# Reading a deaminase interface through a minibinder's side chains

The target was a deaminase from Micrococcales. The site was a pocket where helices, strands and loops meet, lined with hydrophobic residues and bordered by charged ones. A script proposed substitutions in a 69-residue minibinder, building each variant on the running best. All structures and binding effects here were computed, not measured.

Target sequence: MAQLIYSSIASLDGYIADADGNFDWSMPDHEVHSAVNEQFRSIGTQLIGRRLYEIMSFWDTAQDDDPTMAEFAALWADSDKIVYSSTMPEVTAPRTRLERDFRADDVQHLKRVADRDLSIGGPELAAHALRAGLVDEIRIYTSPVIVGGGTALWPADLRLDLELIEERRFGNGVVYTGYRVR

Starting binder: SLTDKVADFLKEARFNEEQLEYILSLPEDEALKYLSDMVDEHGGTFTPREIFFLYFFILFLFYILFRDD

The predicted pose of the binder on its target:
Amino acid sequence: MAQLIYSSIASLDGYIADADGNFDWSMPDHEVHSAVNEQFRSIGTQLIGRRLYEIMSFWDTAQDDDPTMAEFAALWADSDKIVYSSTMPEVTAPRTRLERDFRADDVQHLKRVADRDLSIGGPELAAHALRAGLVDEIRIYTSPVIVGGGTALWPADLRLDLELIEERRFGNGVVYTGYRVR
Amino acid sequence: SLTDKVADFLKEARFNEEQLEYILSLPEDEALKYLSDMVDEHGGTFTPREIFFLYFFILFLFYILFRDD
């Protein structure tokens, strides 16, 4: 059965951007970027919102001779995409389908039949999956900063019990932690 | 590495959500011009290929931060 994985970069106190909209503190260096690519090699399906889909369509046709960017572009191109939007026109991109609503029972079925793991993107979309108990793994790259507010990584009023399954320290002070959701 | 160079630049420039949203609203050619001007304004020295890589890196940042409307 495929795992649904939520991944992000965040501050130590759980924000993806501070109250002023700053996220300069979260810039992945080469070592972190390479690690993100490694994590995405097992992902066969991306669950995404409209905005992420529209922007990432650039990666379907972009070419760069930098190995790290070229690998990410290939990983994106070789995955299936499910776009969640109630207002978006029909999609024509390869390996892409549009869903008007995020439905827990549809995602549960997808996890049973998919041959590779699923990634979910964006804190708003991920909050639906987290509240529905659909997320199996949480993969966080923690920046060594406390920002005191802003755009939260986690939805309010959520309790999850976690098992640490992997950790790694980076040279820039970022710490990766992988958790299984109990 | 080129990733380290662009990451360091964005940290120094205090790259933020407002700038990210603006760049993402532009056609590619206008986004590249905006980035070139920003680099010049901060005293940076980037080739056109490095400006393209910076744009590519910004799209990757949006992906890893997973911002949706």

## Variant 1: Phe60→Met, Leu61→Met, Phe62→Met

In the binder's fourth helix, Phe60 touched target His33, Val36, Trp59 and Phe72, Leu61 touched target Met27 and Pro28, and Phe62 touched target Arg51, Leu52 and Ile55. With three methionines, the modelled complex seemed more loosely bound.

Met61 kept its partners, but Met62 retained only Ile55, and Met60 traded Val36 and Trp59 for target Met69. Flexible chains probably filled this surface less well than two rings together.

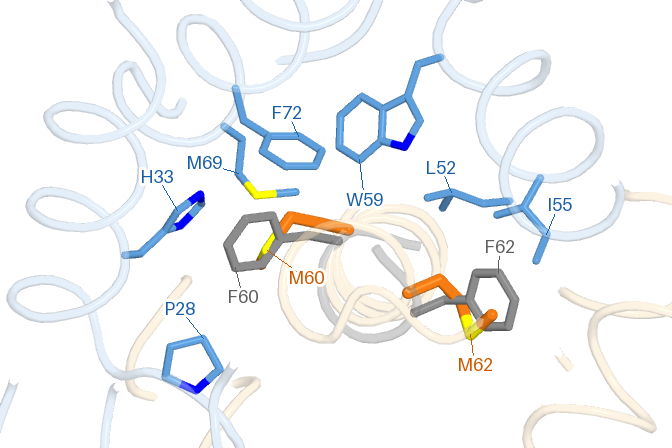
Phe60→Met and Phe62→Met near target His33, Ile55 and Phe72, with old side chains gray, new ones orange and target residues blue. Each close-up shows one of several predicted models, with close polar atoms joined by dashes; the description keeps to bonds found in a majority of the models.

## Variant 2: Leu20→Ala, Phe57→Val

Binder Leu20, in the second helix, rested on target Phe23, and Phe57 on target Pro28 and Met69. In this variant, the binder's predicted hold was weaker.

Ala20 still reached Phe23, while Val57 touched only target Met27. Shrinking both side chains likely cost hydrophobic burial.

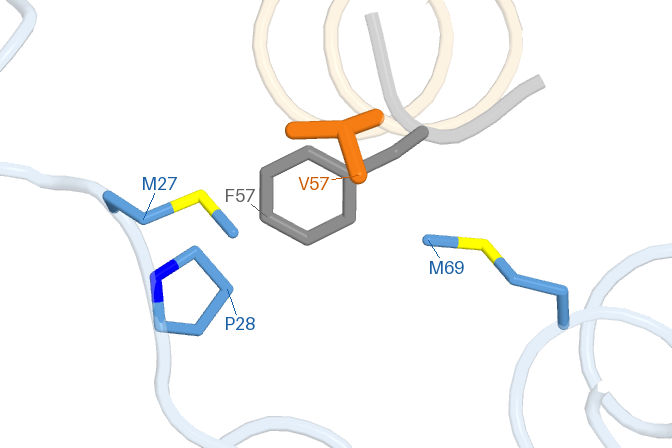
Phe57→Val beside target Met27, Pro28 and Met69.

## Variant 3: Leu10→Met, Arg14→Pro, Leu65→Gly

Binder Leu10 touched target Met27, loop residue Arg14 paired with target Asp24, and Leu65 met target Phe23. The prediction was that this variant may well bind far less avidly.

No reliable placement emerged, leaving no contacts to interpret. Proline restricts a backbone and glycine loosens a helix, so either might have disturbed the fold.

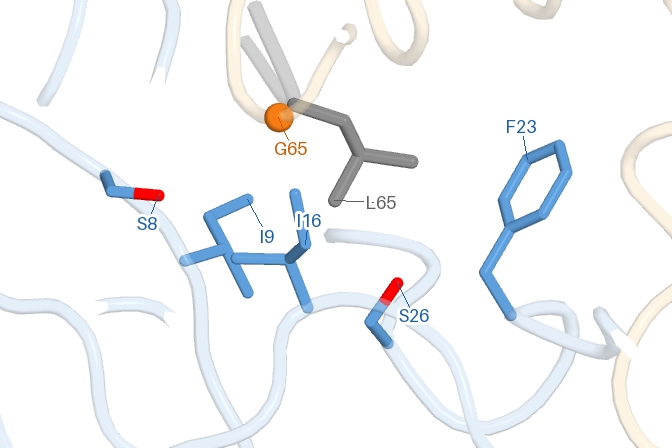
Leu65→Gly near target Ile9, Ile16 and Phe23.

## Variant 4: Glu21→Asp, Phe52→Leu, Phe62→Met

Binder Glu21 formed a salt bridge with target Arg51, Phe52 grazed target Gln63 and Asp64, and Phe62 covered target Arg51, Leu52 and Ile55. In computed binding, the trio was neither a gain nor a loss.

Asp21 preserved the bridge, binder Leu52 made no lasting contact, and Met62 kept Arg51 and Ile55. The main interactions survived, suggesting the ring at 62 was dispensable.

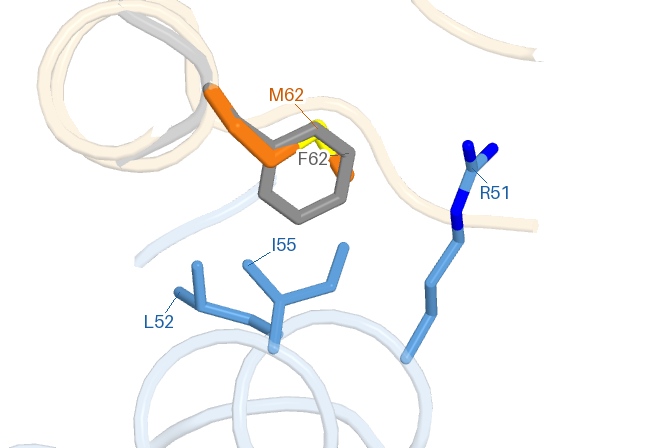
Phe62→Met against target Arg51, Leu52 and Ile55.

## Variant 5: Lys11→Thr, Leu24→Phe

Binder Lys11 lay against target Met27, and Leu24 against target Arg51 and Ile55. With both substitutions, the modelled complex seemed about as tightly bound.

Thr11 hydrogen-bonded to the backbone of target Asp24, and binder Phe24 touched only Ile55. Small gains and losses may have cancelled.

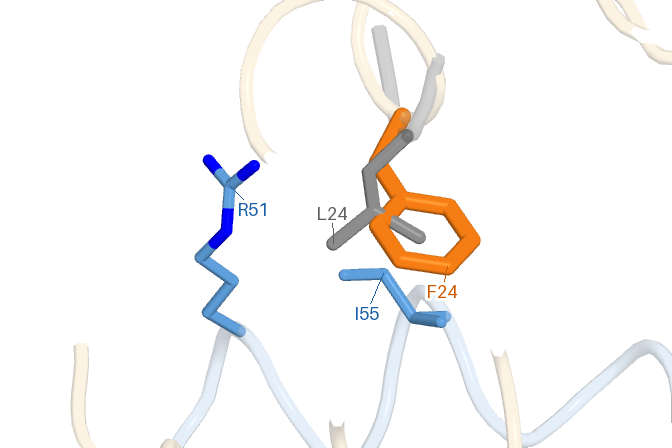
Leu24→Phe near target Arg51 and Ile55.

## Variant 6: Thr3→Tyr, Phe56→Lys

Binder Thr3, in the first helix, touched target Asp29 and His30. Phe56, in the fourth, touched target Trp59, Ala62, Asp64 and Met69. Here the predicted hold was stronger, and the variant became the running best.

Tyr3 extended to target His33 and Met69, hydrogen-bonding with the histidine. Lys56 still lay along Trp59 and Met69. Tyrosine's reach may have helped, as may a positive charge near an acidic loop, but their effects were not separated.

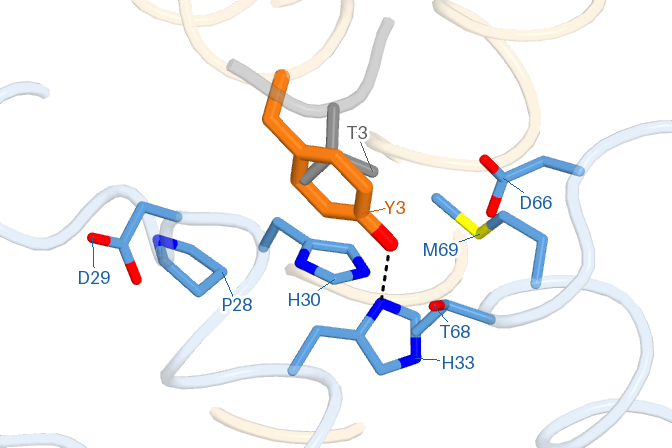
Thr3→Tyr beside target Asp29, His30, His33 and Met69.

## Variant 7: Tyr3→Leu, Leu61→Ser, Ile64→Gln

Binder Tyr3 hydrogen-bonded to target His33, Leu61 touched target Phe23 and Met27, and Ile64 touched target Ile9 and Val36. This variant was expected to bind less avidly.

The binder shifted position. Leu3 lacked the hydrogen bond, and Ser61 and Gln64 only brushed the target. Two polar replacements probably undermined the helix's hydrophobic seating.

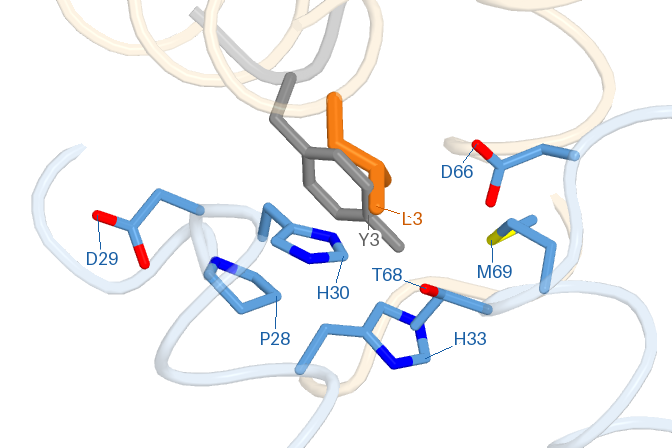
Tyr3→Leu near target His30, His33, Thr68 and Met69.

## Variant 8: Phe57→Tyr, Phe62→Tyr

Binder Phe57 touched target Met27, Pro28 and Met69, while Phe62 touched target Arg51, Leu52 and Ile55. For predicted binding, two added hydroxyls were neither an advance nor a setback.

Tyr57 lost Met27 but hydrogen-bonded to the Pro28 backbone, and Tyr62 kept the same neighbours. The retained rings presumably did much the same work.

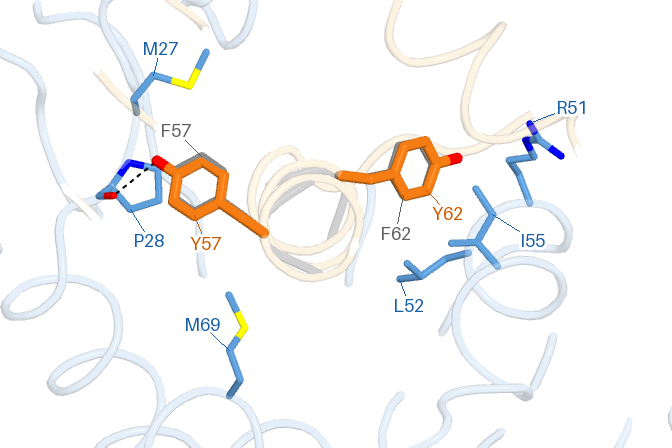
Phe57→Tyr and Phe62→Tyr near target Pro28, Arg51 and Ile55.

## Variant 9: Ala7→Ser, Tyr63→Phe, Leu65→Lys

Binder Ala7 touched target Met27. Tyr63 sat among target Phe40, Leu52, Met56, Phe72 and Trp76, hydrogen-bonding to Gln46. Leu65 touched target Ile9, Phe23 and Ser26. The modelled complex seemed more tightly bound, so all three substitutions entered the running best.

Ser7 stayed on Met27, and Phe63 filled the same pocket without the hydrogen bond. Lys65 hydrogen-bonded to target Ser26 and the backbones of Ile9 and Ile16 while still touching Phe23. Elsewhere, binder Lys56 gained a salt bridge with target Asp64. Lysine's greasy stem and polar tip plausibly suited position 65, and phenylalanine the nonpolar pocket, though neither was tested alone.

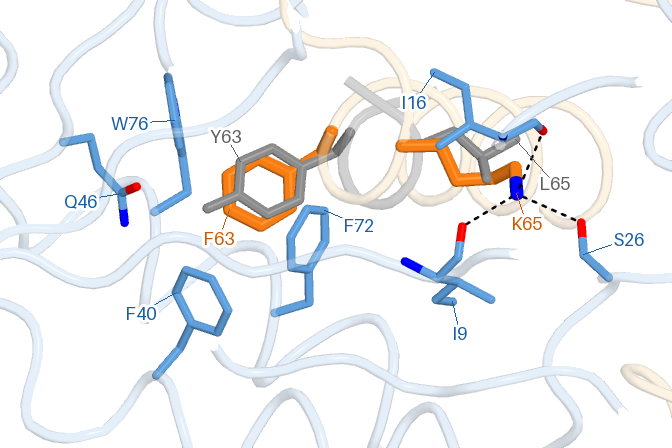
Tyr63→Phe and Leu65→Lys among target Ile9, Ile16, Ser26, Phe40 and Trp76.

## Variant 10: Leu24→Ile, Phe62→Arg, Phe66→His

Binder Leu24 touched target Ile55, Phe62 covered target Arg51, Leu52 and Ile55, and Phe66, just past the fourth helix, met target Ile16, Ala17 and Phe23. This variant's computed hold was weaker.

Ile24 added contact with Arg51, but Arg62 put a positive charge beside that same arginine, and His66 kept only Phe23. Repulsion and lost packing were both plausible causes.

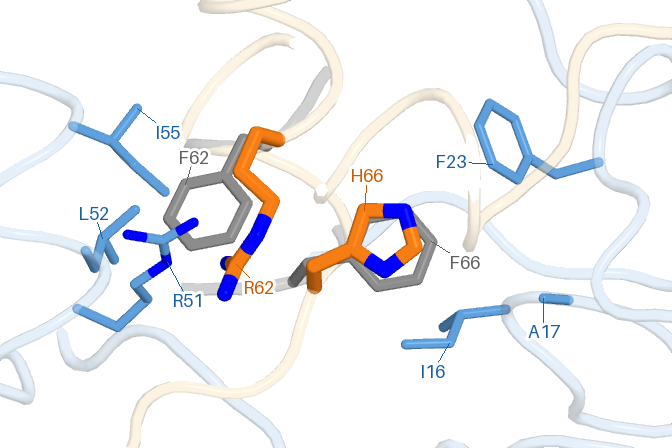
Phe62→Arg and Phe66→His near target Ile16, Phe23, Arg51 and Ile55.

## Variant 11: Tyr3→Trp, Leu59→Phe

Binder Tyr3 touched target Asp29, His30 and His33, and Leu59 touched target Trp59. With larger side chains at both, the binder was predicted to bind less avidly.

Trp3 spread onto target Thr68 and Met69 and exchanged the His33 hydrogen bond for one to target Asp66. Phe59 added target Ile55. Binder positions 7 and 57 lost target Met27, but the contacts offered no clear explanation.

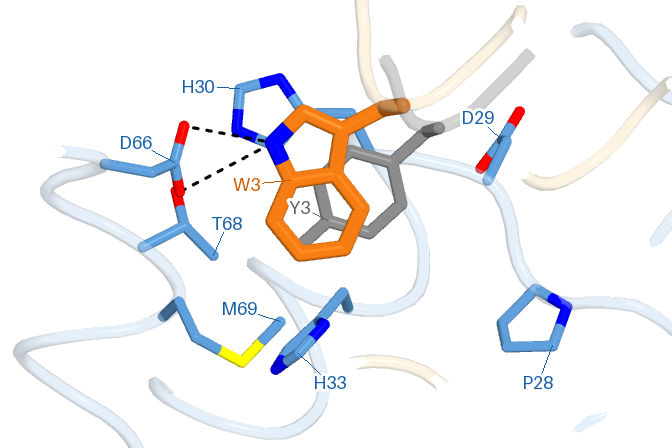
Tyr3→Trp beside target His33, Asp66, Thr68 and Met69.

## Variant 12: Tyr3→Arg, Ser7→Asn

In the binder's first helix, Tyr3 hydrogen-bonded to target His33 and Ser7 rested on target Met27. In predicted binding, this pair was a large step backward.

Arg3 kept tyrosine's partners and added a salt bridge with target Asp66, while Asn7 only skimmed Met27 and Pro28. Position 7 may need a small residue, but the contacts did not account for so large a drop.

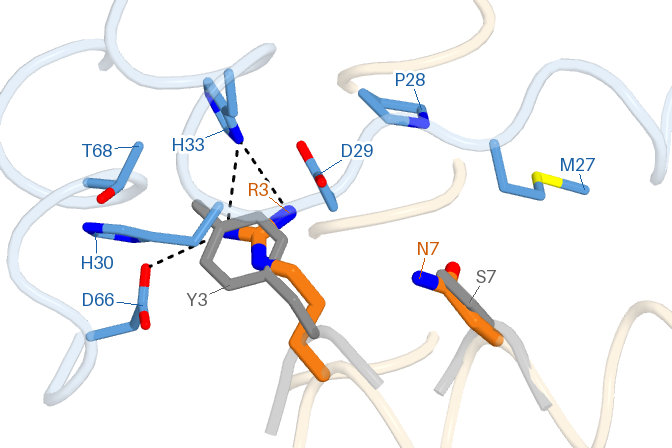
Tyr3→Arg and Ser7→Asn near target Met27, His33 and Asp66.

## Variant 13: Arg49→Met, Phe66→Val

Binder Arg49 formed a salt bridge with target Asp65, and Phe66 touched target Ile16, Ala17 and Phe23. The modelled complex seemed more loosely bound.

Met49 scarcely reached Asp65, and Val66 moved toward target Tyr6, Ser8 and Gly121 through Pro123. Losing either the charge pair or the ring's packing could have been responsible.

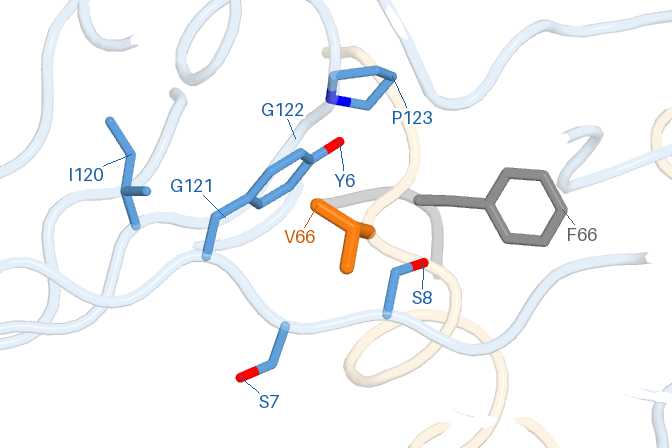
Phe66→Val near target Tyr6, Ser8, Gly121 and Pro123.

## Variant 14: Tyr3→Val, Arg14→Tyr, Phe60→His

Binder Tyr3 hydrogen-bonded to target His33, Arg14 grazed target Asn22, and Phe60 touched target Pro28, His33, Val36 and Phe72. The predicted hold was weaker.

Val3 lost the hydrogen bond, and Tyr14 remained peripheral. His60 hydrogen-bonded to target His33 and Asn37 but lost Pro28 and Val36. Those bonds probably did not repay burying a polar ring and shortening position 3.

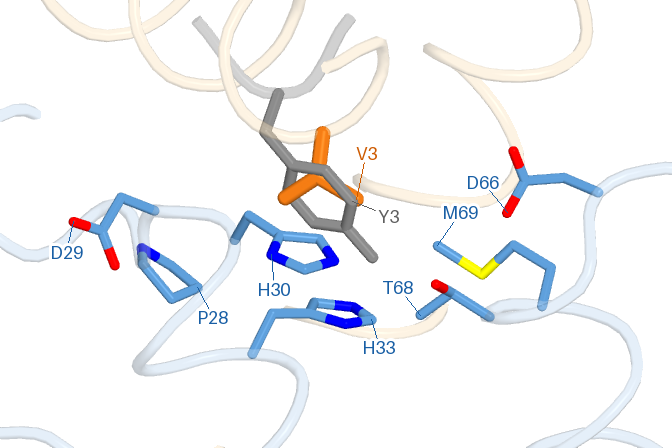
Tyr3→Val beside target Asp29, His30 and His33.

## Variant 15: Leu10→Glu, Leu61→Gln

Binder Leu10 and Leu61 both touched target Met27, with Leu61 also reaching Pro28. Computation suggested that this variant may well bind less avidly.

Glu10 stayed against Met27, while Gln61 left it, touching target Phe23 and Pro28. Polar groups likely made poor partners for this hydrophobic loop surface.

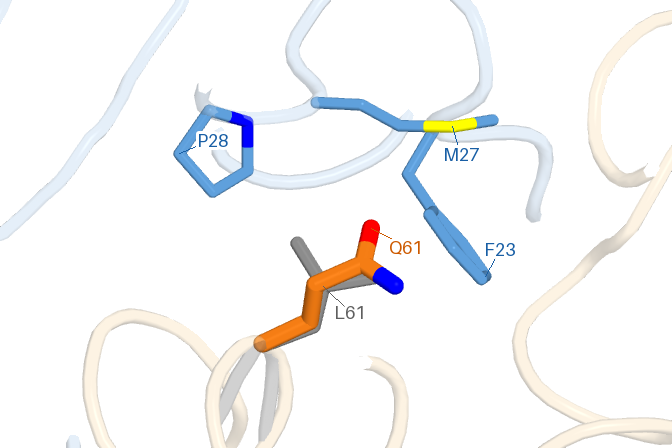
Leu61→Gln near target Phe23, Met27 and Pro28.

## Variant 16: Phe62→Met, Arg67→Ala

Binder Phe62 covered target Arg51, Leu52 and Ile55. Arg67, in the tail, hydrogen-bonded to target Gln46, Ser119 and the Ile120 backbone. In predicted binding, the pair was neither a gain nor a loss.

Met62 kept Arg51 and Ile55, and Ala67 touched target Leu52 and Gly121 without any hydrogen bonds. Arginine's bonds may have done little more than offset the cost of burying its charge.

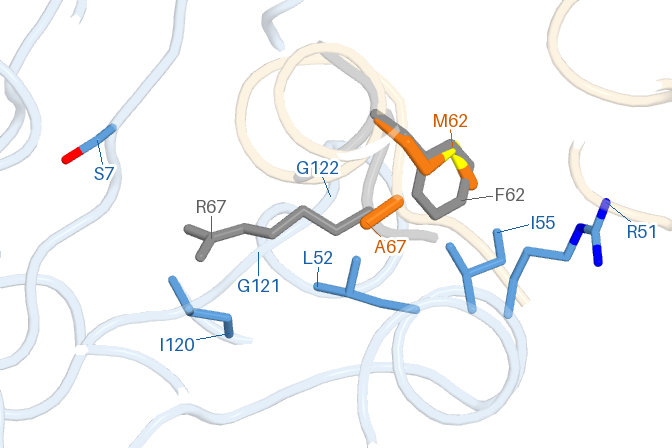
Phe62→Met and Arg67→Ala near target Arg51, Ile55, Ile120 and Gly121.

## The resulting design

The best design was variant 9, carrying Thr3→Tyr, Ala7→Ser, Phe56→Lys, Tyr63→Phe and Leu65→Lys. It was predicted to bind far better than the start, with a confidently modelled interface.

Final binder: SLYDKVSDFLKEARFNEEQLEYILSLPEDEALKYLSDMVDEHGGTFTPREIFFLYKFILFLFFIKFRDD

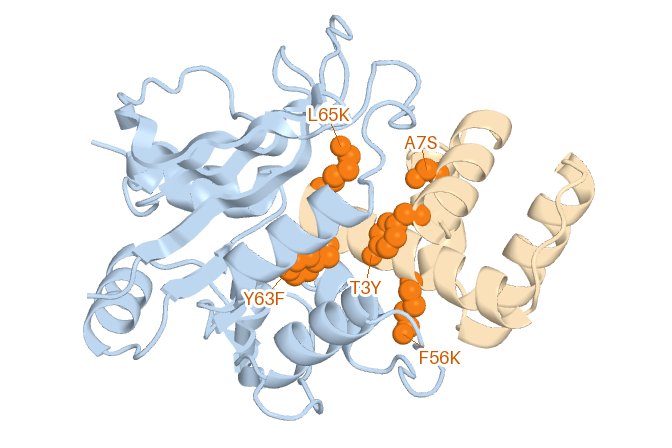
The final complex, with the target pale blue, the binder pale orange and the substituted side chains as orange spheres.

## What this target wants

Because substitutions came in groups, these preferences are inferences. The predictions favored a hydrophobic fourth helix: binder Phe63 among target Phe40, Phe72 and Trp76, Phe60 against target Val36, Leu61 on target Met27, and Ile64 against target Ile9. Rings suited binder positions 57 and 66, while 62 accepted phenylalanine, tyrosine or methionine.

Around that core, they favored binder Tyr3 beside target His33, a small residue at 7, and Lys65 reaching target backbone groups. Charges were complementary: binder Arg49 and Lys56 faced target Asp65 and Asp64, and an acid at 21 faced target Arg51.

The predictions argued against polar replacements at binder positions 10, 60, 61 and 64, a positive charge beside target Arg51, and combining proline at 14 with glycine at 65. Extra contacts or hydrogen bonds alone were no guarantee of tighter predicted binding.